How can a small protein cover a patch of hydrophobic side chains while also satisfying the charges and backbone groups mixed in with them? That is the problem posed by this site on an EndoU domain-containing protein from Moraxella bovoculi, where helix, strands and loops form one surface. The binder is an 83-residue miniprotein. All structures and binding outcomes here are computational estimates, and none has been measured.

Target sequence: MSSHIFYLFPEDWSDEKIINATIQVGNTRSIATRPRDNATLHQFQIDGINIEVIKIGDNVTSSYPCGNNCTSLEDFIK

Starting binder: QPFFIVRFDEDVSLEEFIEKFDKWVEEVLKNGRPSAPIIQFVRISEEEARERIKIVMDYIEKKYKDELVREALRDAFSFYLNQ

This is the structural model for those sequences.
């Protein structure tokens, strides 16, 4: 895709809602593991929002809505 | 795990946003196991958010050379960056 589509968490999601959604996504089975640091990629839909979470071990290092442009397995491992 | 959520809207200056991010970087360097930086944009356009992210990324990448910090920043803003 030649341009990046930008997605935001719904404005009415509280901090607690965002955190709980992030934890839930991070608890799903990873779809890929990045060789250089063993980070794991997790993707799951919460209340209609596609969310991508990156973890190193048990620690979430990133969480954001990715819409229809979530990172592919191929792109994550390279 | 503590989560680092920063709400960034039209009323929050870039300096305030950068300060919060500097605090997050300090935590990463101190603990070696970063908290998750989750950034919520409120009442700003996609184009404005992308521009502000670019400015912050430029600032942080010039200031911090640690690879752990750089990887965490890249992961946090990956959907804004053209890869």
């Amino acid at each position: 895709m030649s341009s990046h589509i930008f997605y935001l968490f719904p404005e009415d999601w509280s901090d607690e809602k965002i955190i709980n959604a992030t934890i839930q996504v991070g608890n799903t089975r990873s779809i890929a593991t990045r060789p250089r640091d063993n980070a794991t990629l997790h993707q799951f839909q919460i209340d209609g929002i596609n969310i991508e979470v990156i973890k190193i071990g048990d620690n979430v290092t990133s969480s954001y809505p990715c819409g229809n442009n979530c990172t592919s397995l191929e792109d994550f491992i390279k | 795990q503590p989560f680092f959520i920063v709400r960034f809207d039209e009323d929050v200056s870039l300096e305030e946003f950068i300060e919060k991010f500097d605090k997050w970087v300090e935590e990463v360097l101190k603990n070696g196991r970063p908290s998750a930086p989750i950034i919520q944009f409120v009442r700003i356009s996609e184009e404005e958010a992308r521009e502000r992210i670019k400015i912050v990324m430029d600032y942080i990448e010039k200031k911090y050379k640690d690879e752990l910090v750089r990887e965490a920043l890249r992961d946090a803003f990956s959907f804004y960056l053209n890869q």

At the start, the binder's first two strands lie against the target helix around I18, its second helix meets target F6, and its third helix reaches target R34, R36 and Y64. Each round makes replacements in the best design so far and is compared with it.

Problem: What does P37L+Q40K do in the binder's second strand?

Solution: Predicted affinity increases greatly, and both replacements are kept. Binder P37 only grazes target T61, whereas L37 forms a backbone hydrogen bond with it, plausibly because leucine has the amide hydrogen that proline lacks. Binder Q40 touches target F9 and I18 and hydrogen bonds to the P10 backbone; K40 stays against I18 and forms a salt bridge with target D15. Either change could account for the gain.

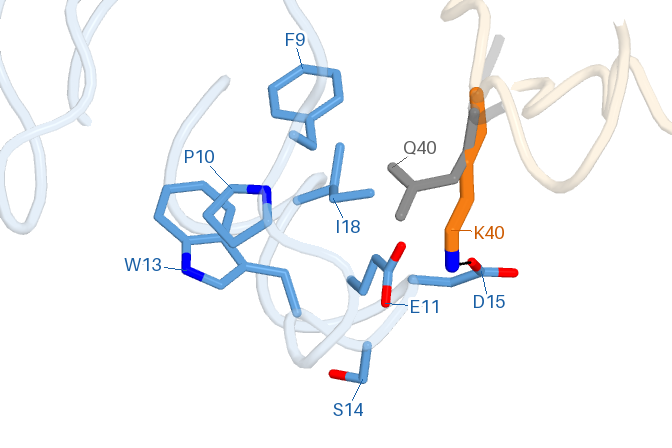
Q40K near target F9, P10, D15 and I18, with the old side chain gray, the new one orange and target residues blue. The close-ups each come from a single predicted structure, whose polar contacts are dashed; the discussion ignores those that don't recur across predictions.

Problem: How does F79P fare in the third helix?

Solution: The design is expected to be a stronger binder, so P79 stays. Binder F79 spreads across target Y7, Y64, C66 and N69, while proline touches only Y64. However, binder S78 gains a hydrogen bond to target Y64, and binder P34 meets target N59. The compact ring may let the helix settle more favorably despite covering less surface.

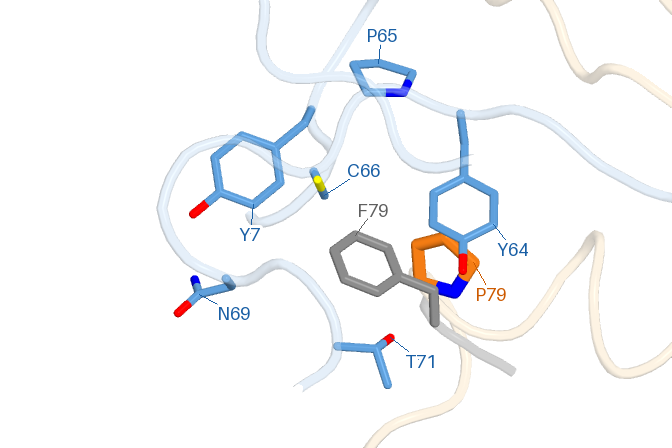
F79P beside target Y7, Y64, C66 and N69.

Problem: What follows from F3E+P79H, in the first strand and third helix?

Solution: This variant underperforms badly in silico and is dropped. Binder F3 covers target I19, T22, I23 and V60, but glutamate merely brushes I19. Binder H79 reaches beyond target Y64 to C66 and N69, while binder S78 loses its bond to Y64. Trading an aromatic ring for a charge at a hydrophobic patch is a likely cost, though the two effects cannot be separated.

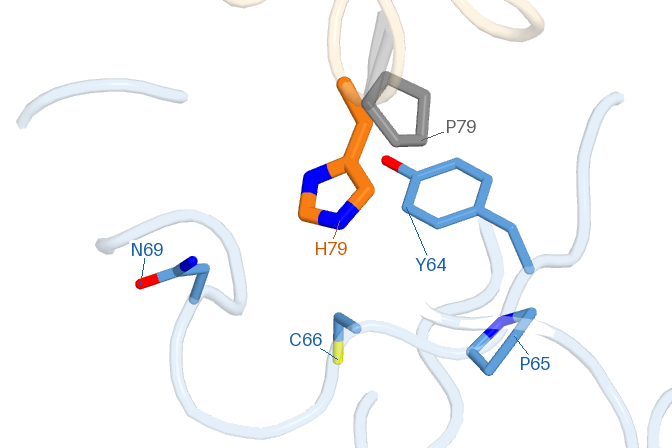
P79H beside target Y64, C66 and N69.

Problem: How does the second helix respond to E46Q+I53L?

Solution: By the model, the design is much less likely to bind, and the pair is discarded. Binder Q46 keeps the glutamate's contact with target F6, adds a hydrogen bond to its backbone and touches target I5. Position 53 has no lasting target contact with either side chain. Elsewhere, binder P34 leaves target N59 and binder S78 releases target Y64. The local contacts do not explain so large a loss.

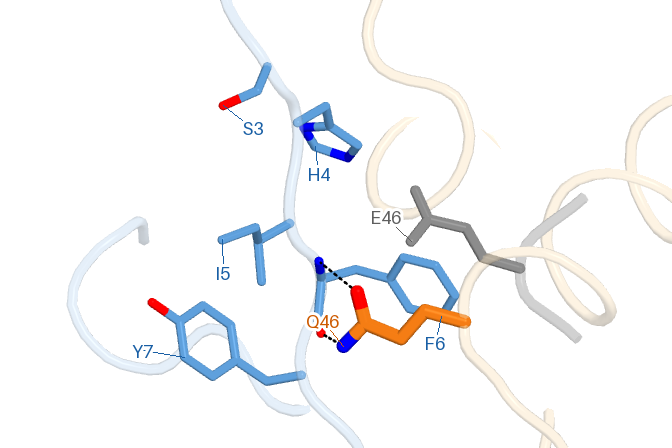
E46Q near target I5 and F6.

Problem: What happens with I5Y in the first strand?

Solution: Predicted affinity decreases sharply, so isoleucine remains. Binder I5 rests against target D15 and I19. Tyrosine hydrogen bonds to D15 and touches target I18 instead of I19, while binder L37 loses its backbone bond to target T61. The larger ring may shift the binder's strands, at a price its new hydrogen bond cannot repay.

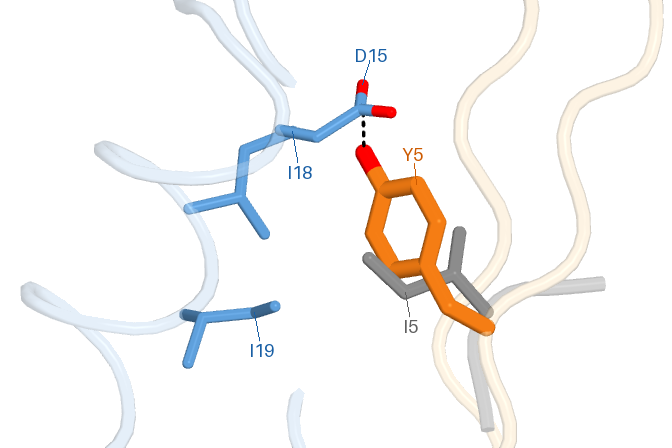
I5Y among target D15, I18 and I19.

Problem: Where does V25A+E71N, in the first and third helices, leave the design?

Solution: It outperforms the best design so far in silico and takes its place. Position 25 makes no regular target contact before or after. Binder E71 forms a salt bridge with target R36 but also sits near the negative target D37; neutral N71 just skims R36. Relief of that repulsion could help, but binder D75 now approaches D37, and A25 may act through the fold, so the cause is uncertain.

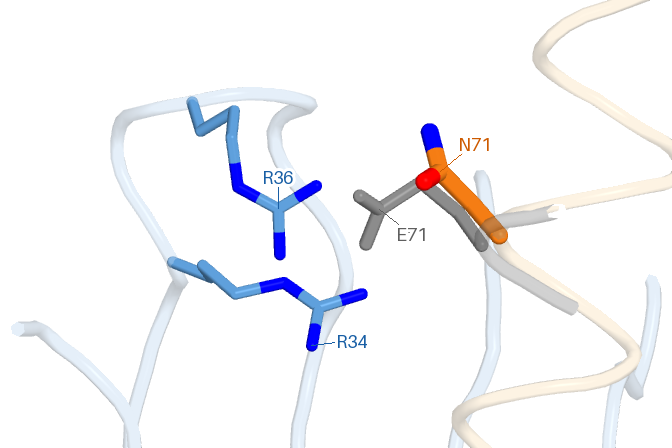
E71N near target R34 and R36.

Problem: What is the effect of I18Y+A72N in those same helices?

Solution: Predicted affinity increases, and both are carried forward. Binder position 18 stays clear of the interface. Binder A72 hardly reaches target T61, whereas N72 lies against it and hydrogen bonds to its backbone. Binder D75 also gains a hydrogen bond to T61, and binder R33 and P34 meet target N59 and I56, respectively. A short amide suits an exposed strand backbone, making N72 the more evident explanation, although it is not tested alone.

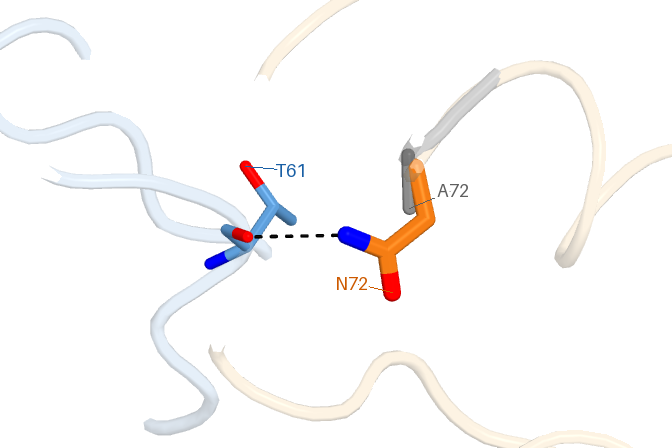
A72N beside target T61.

Problem: What comes of R33F+N72F, in a loop and the third helix?

Solution: A weaker binder is expected, and neither replacement is kept. Binder F33 touches target N59 just as arginine does. Binder F72 contacts target I56 and T61 but cannot make the asparagine's hydrogen bond. Binder D75 also loses its bond to T61, and binder P34 leaves target I56. This suggests that polar partners serve T61 better than hydrophobic cover, though F33 may contribute.

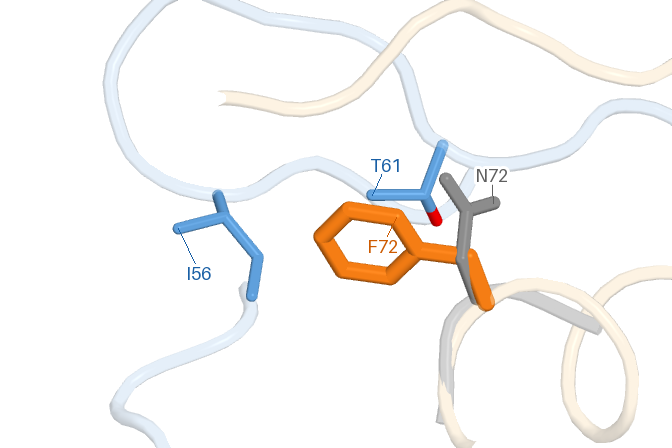
N72F beside target I56 and T61.

Problem: How does I5V+R33K compare, in the first strand and that loop?

Solution: Predicted affinity is essentially unchanged, and the pair is not adopted. Binder V5 preserves the contacts with target D15 and I19, and binder K33 preserves the one with target N59. Set beside the tyrosine result, this suggests that position 5 suits a compact, branched hydrophobic residue.

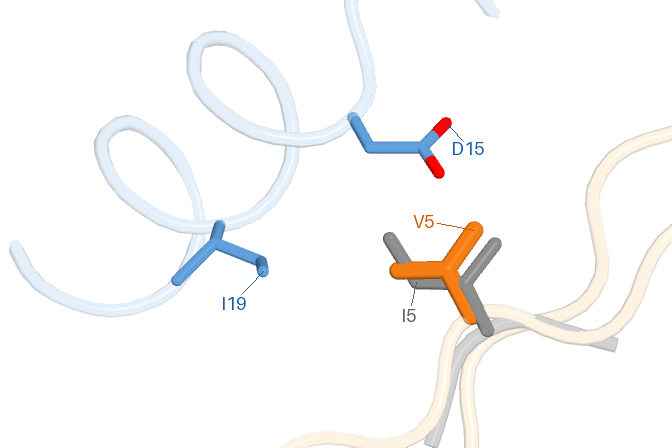
I5V beside target D15 and I19.

Problem: What does S35A+R50K do in the loop and the second helix?

Solution: The variant performs about equally in silico, so the best design so far stands. Serine and alanine at binder position 35 both lightly brush target V60 and T61. Binder K50 stays against target F6 but lacks the arginine's hydrogen bond to the target H4 backbone. Binder A49 also slips off F6, with no evident net cost.

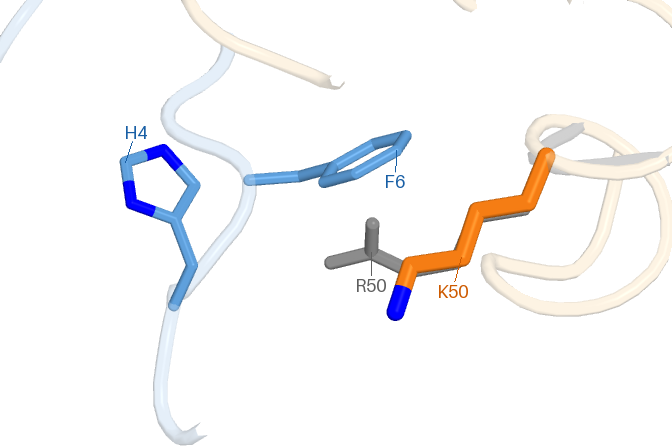
R50K near target H4 and F6.

Problem: And what about R50K on its own?

Solution: By the model, the design is about as likely to bind, and R50 is retained. Again the bond to target H4 disappears while contact with target F6 persists. That bond appears dispensable, and either long side chain can offer its hydrocarbon stem to the aromatic ring.

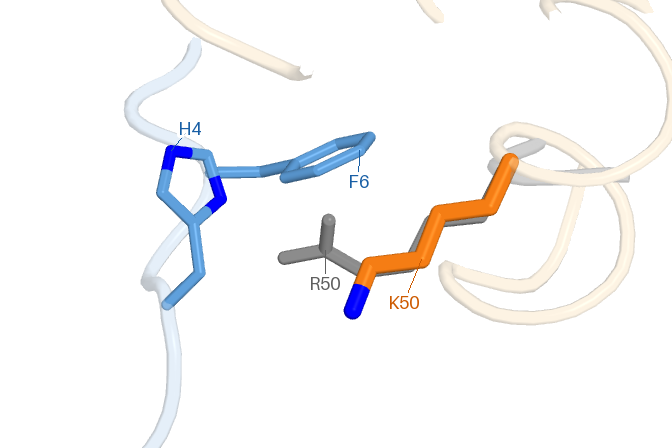
R50K, made alone, near target H4 and F6.

Problem: How does R43G fare in the loop after the second strand?

Solution: Predicted affinity holds level, and the replacement is not taken up. Neither arginine nor glycine maintains contact with the target here, which probably explains why removing a whole charged side chain matters so little.

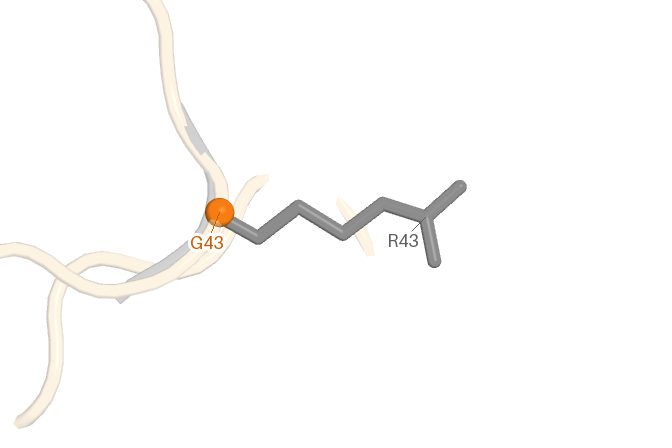
R43G, with no target residue close enough to be drawn.

Problem: What results from A76M+N82L, in the third helix and the tail?

Solution: The design is expected to be a far weaker binder and is set aside. Binder M76, like alanine, only grazes target S62 and Y64, and L82 gives up the asparagine's faint contact with target H4. Binder D75 gains a backbone hydrogen bond to target S62, but binder L37 loses its own to target T61. The added bulk may disturb the fit along this target strand.

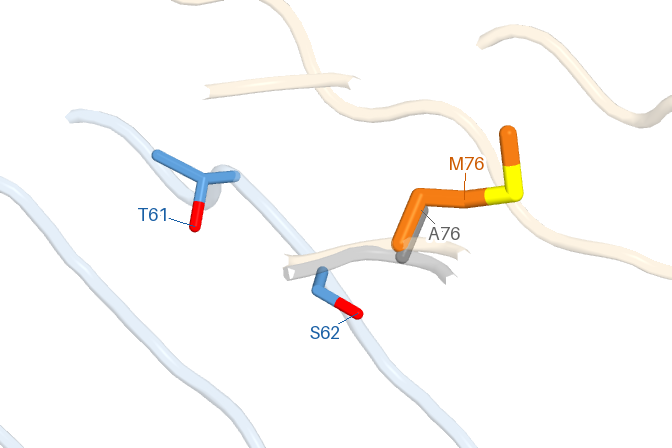
A76M near target T61 and S62.

Problem: What does F3Y+A76L bring to the first strand and third helix?

Solution: Predicted affinity decreases steeply, and both are rejected. Binder Y3 keeps the phenylalanine's contacts with target I19, T22 and I23 and adds V60. Binder L76 presses against target S62, while the hydrogen bonds from binder D75 to target T61 and binder S78 to target Y64 vanish. Crowding at position 76 is plausible, but the tyrosine hydroxyl could also be at fault.

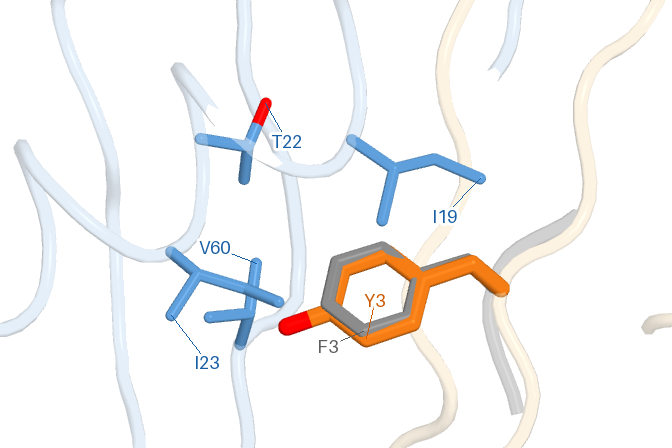
F3Y against target I19, T22, I23 and V60.

Problem: How does the design take K40P+Q83M, in the second strand and at the C terminus?

Solution: It underperforms heavily in silico and goes no further. Binder P40 still touches target I18 but forfeits the salt bridge with target D15, and proline generally suits strands poorly. Binder M83 makes fuller contact with target H4 than glutamine does. Position 40 is the likelier source of the loss, though the pair leaves that unproven.

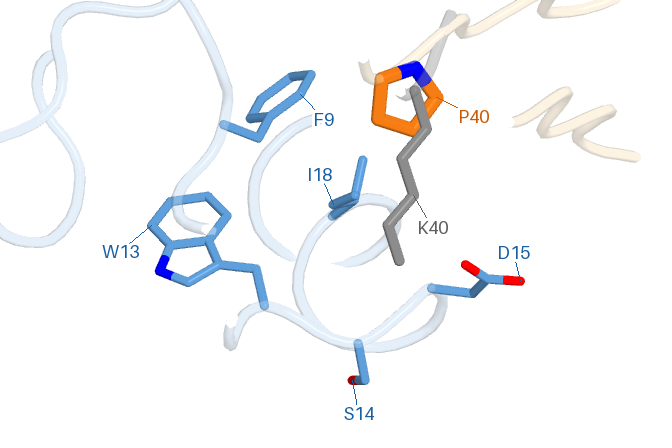
K40P near target D15 and I18.

Problem: What does A76F do by itself?

Solution: The model makes this design much less likely to bind, so alanine stays. Despite its size, binder F76 scarcely meets target S62, and the bonds from binder D75 to target T61 and binder S78 to target Y64 are lost. This isolated replacement, consistent with the methionine and leucine variants, suggests that a small residue here lets the helix lie close.

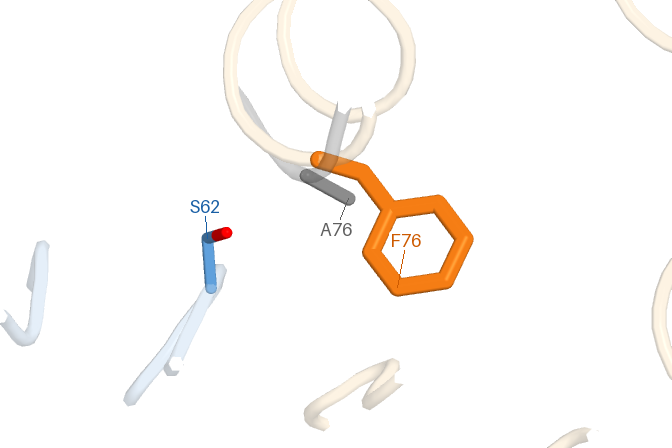
A76F beside target S62.

Problem: What is the outcome of I39D in the second strand?

Solution: Predicted affinity decreases drastically, and the variant is discarded. Binder I39 has only slight contact with target F9, and the variant cannot be placed reliably on the target, so its contacts are unknown. Aspartate might destabilize the strand or be repelled by target D15, but both ideas are conjecture.

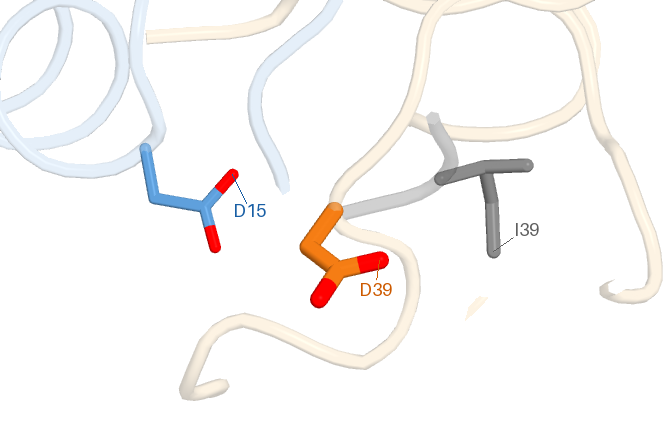
I39D near target D15, with the variant laid onto the earlier design's pose.

Problem: How does L37I+R50M perform in the second strand and second helix?

Solution: This design is expected to be a weaker binder and is not kept. Binder I37 skims target T61, S62 and S63 without the leucine's backbone bond to T61. Binder I38 also leaves target T22, and binder N72 loses close contact with T61. Binder M50 keeps target F6 but not the bond to target H4. Since lysine sheds that bond harmlessly, altered strand pairing is the likelier cause, though methionine is not cleared.

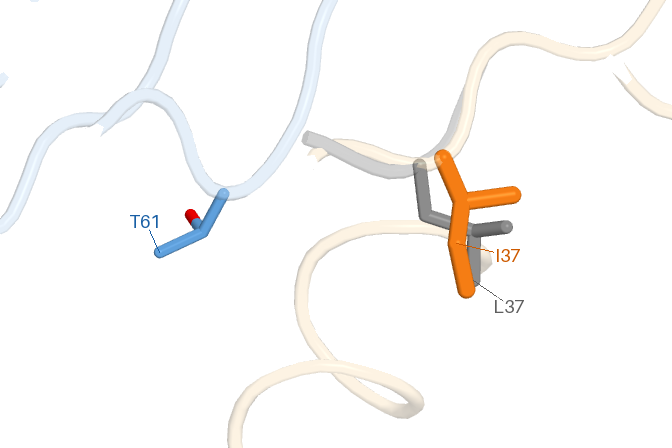
L37I beside target T61.

The best design overall carries I18Y+V25A+P37L+Q40K+E71N+A72N+F79P. It far outperforms the starting design in silico, and its interface is predicted with confidence.

Final binder: QPFFIVRFDEDVSLEEFYEKFDKWAEEVLKNGRPSALIIKFVRISEEEARERIKIVMDYIEKKYKDELVRNNLRDAFSPYLNQ

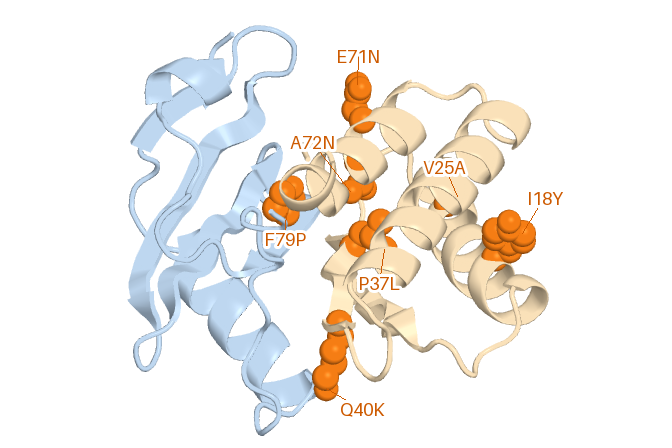
The whole final complex, with the target pale blue, the binder pale orange and side chains that differ from the start as orange spheres.

What, then, does this target want? The predictions favor backbone pairing of binder A36 and L37 with target V60 and T61, supported by polar side chains: N72 and D75 bond to T61, D75 also pairs with target R34, and S78 bonds to target Y64. Against the target helix, they favor hydrophobic F3 and I38 with isoleucine or valine at position 5, while positive R7 and K40 meet target D15. Target F6 is surrounded by binder F41, E46, A49, R50 and Y80, with lysine serving equally at position 50. Near target S62 and Y64, the preference is for compact residues, alanine at binder position 76 and proline at 79.

The clearest things to avoid, by these predictions, are bulk at binder position 76, tyrosine at 5 and aspartate at 39. Paired replacements also caution against a charge at 3, proline at 37 or 40, isoleucine at 37, an aromatic ring at 72 and the conservative-looking E46Q+I53L. Extra contact at one position is seldom favored when the hydrogen bonds to target T61 and Y64 are lost with it.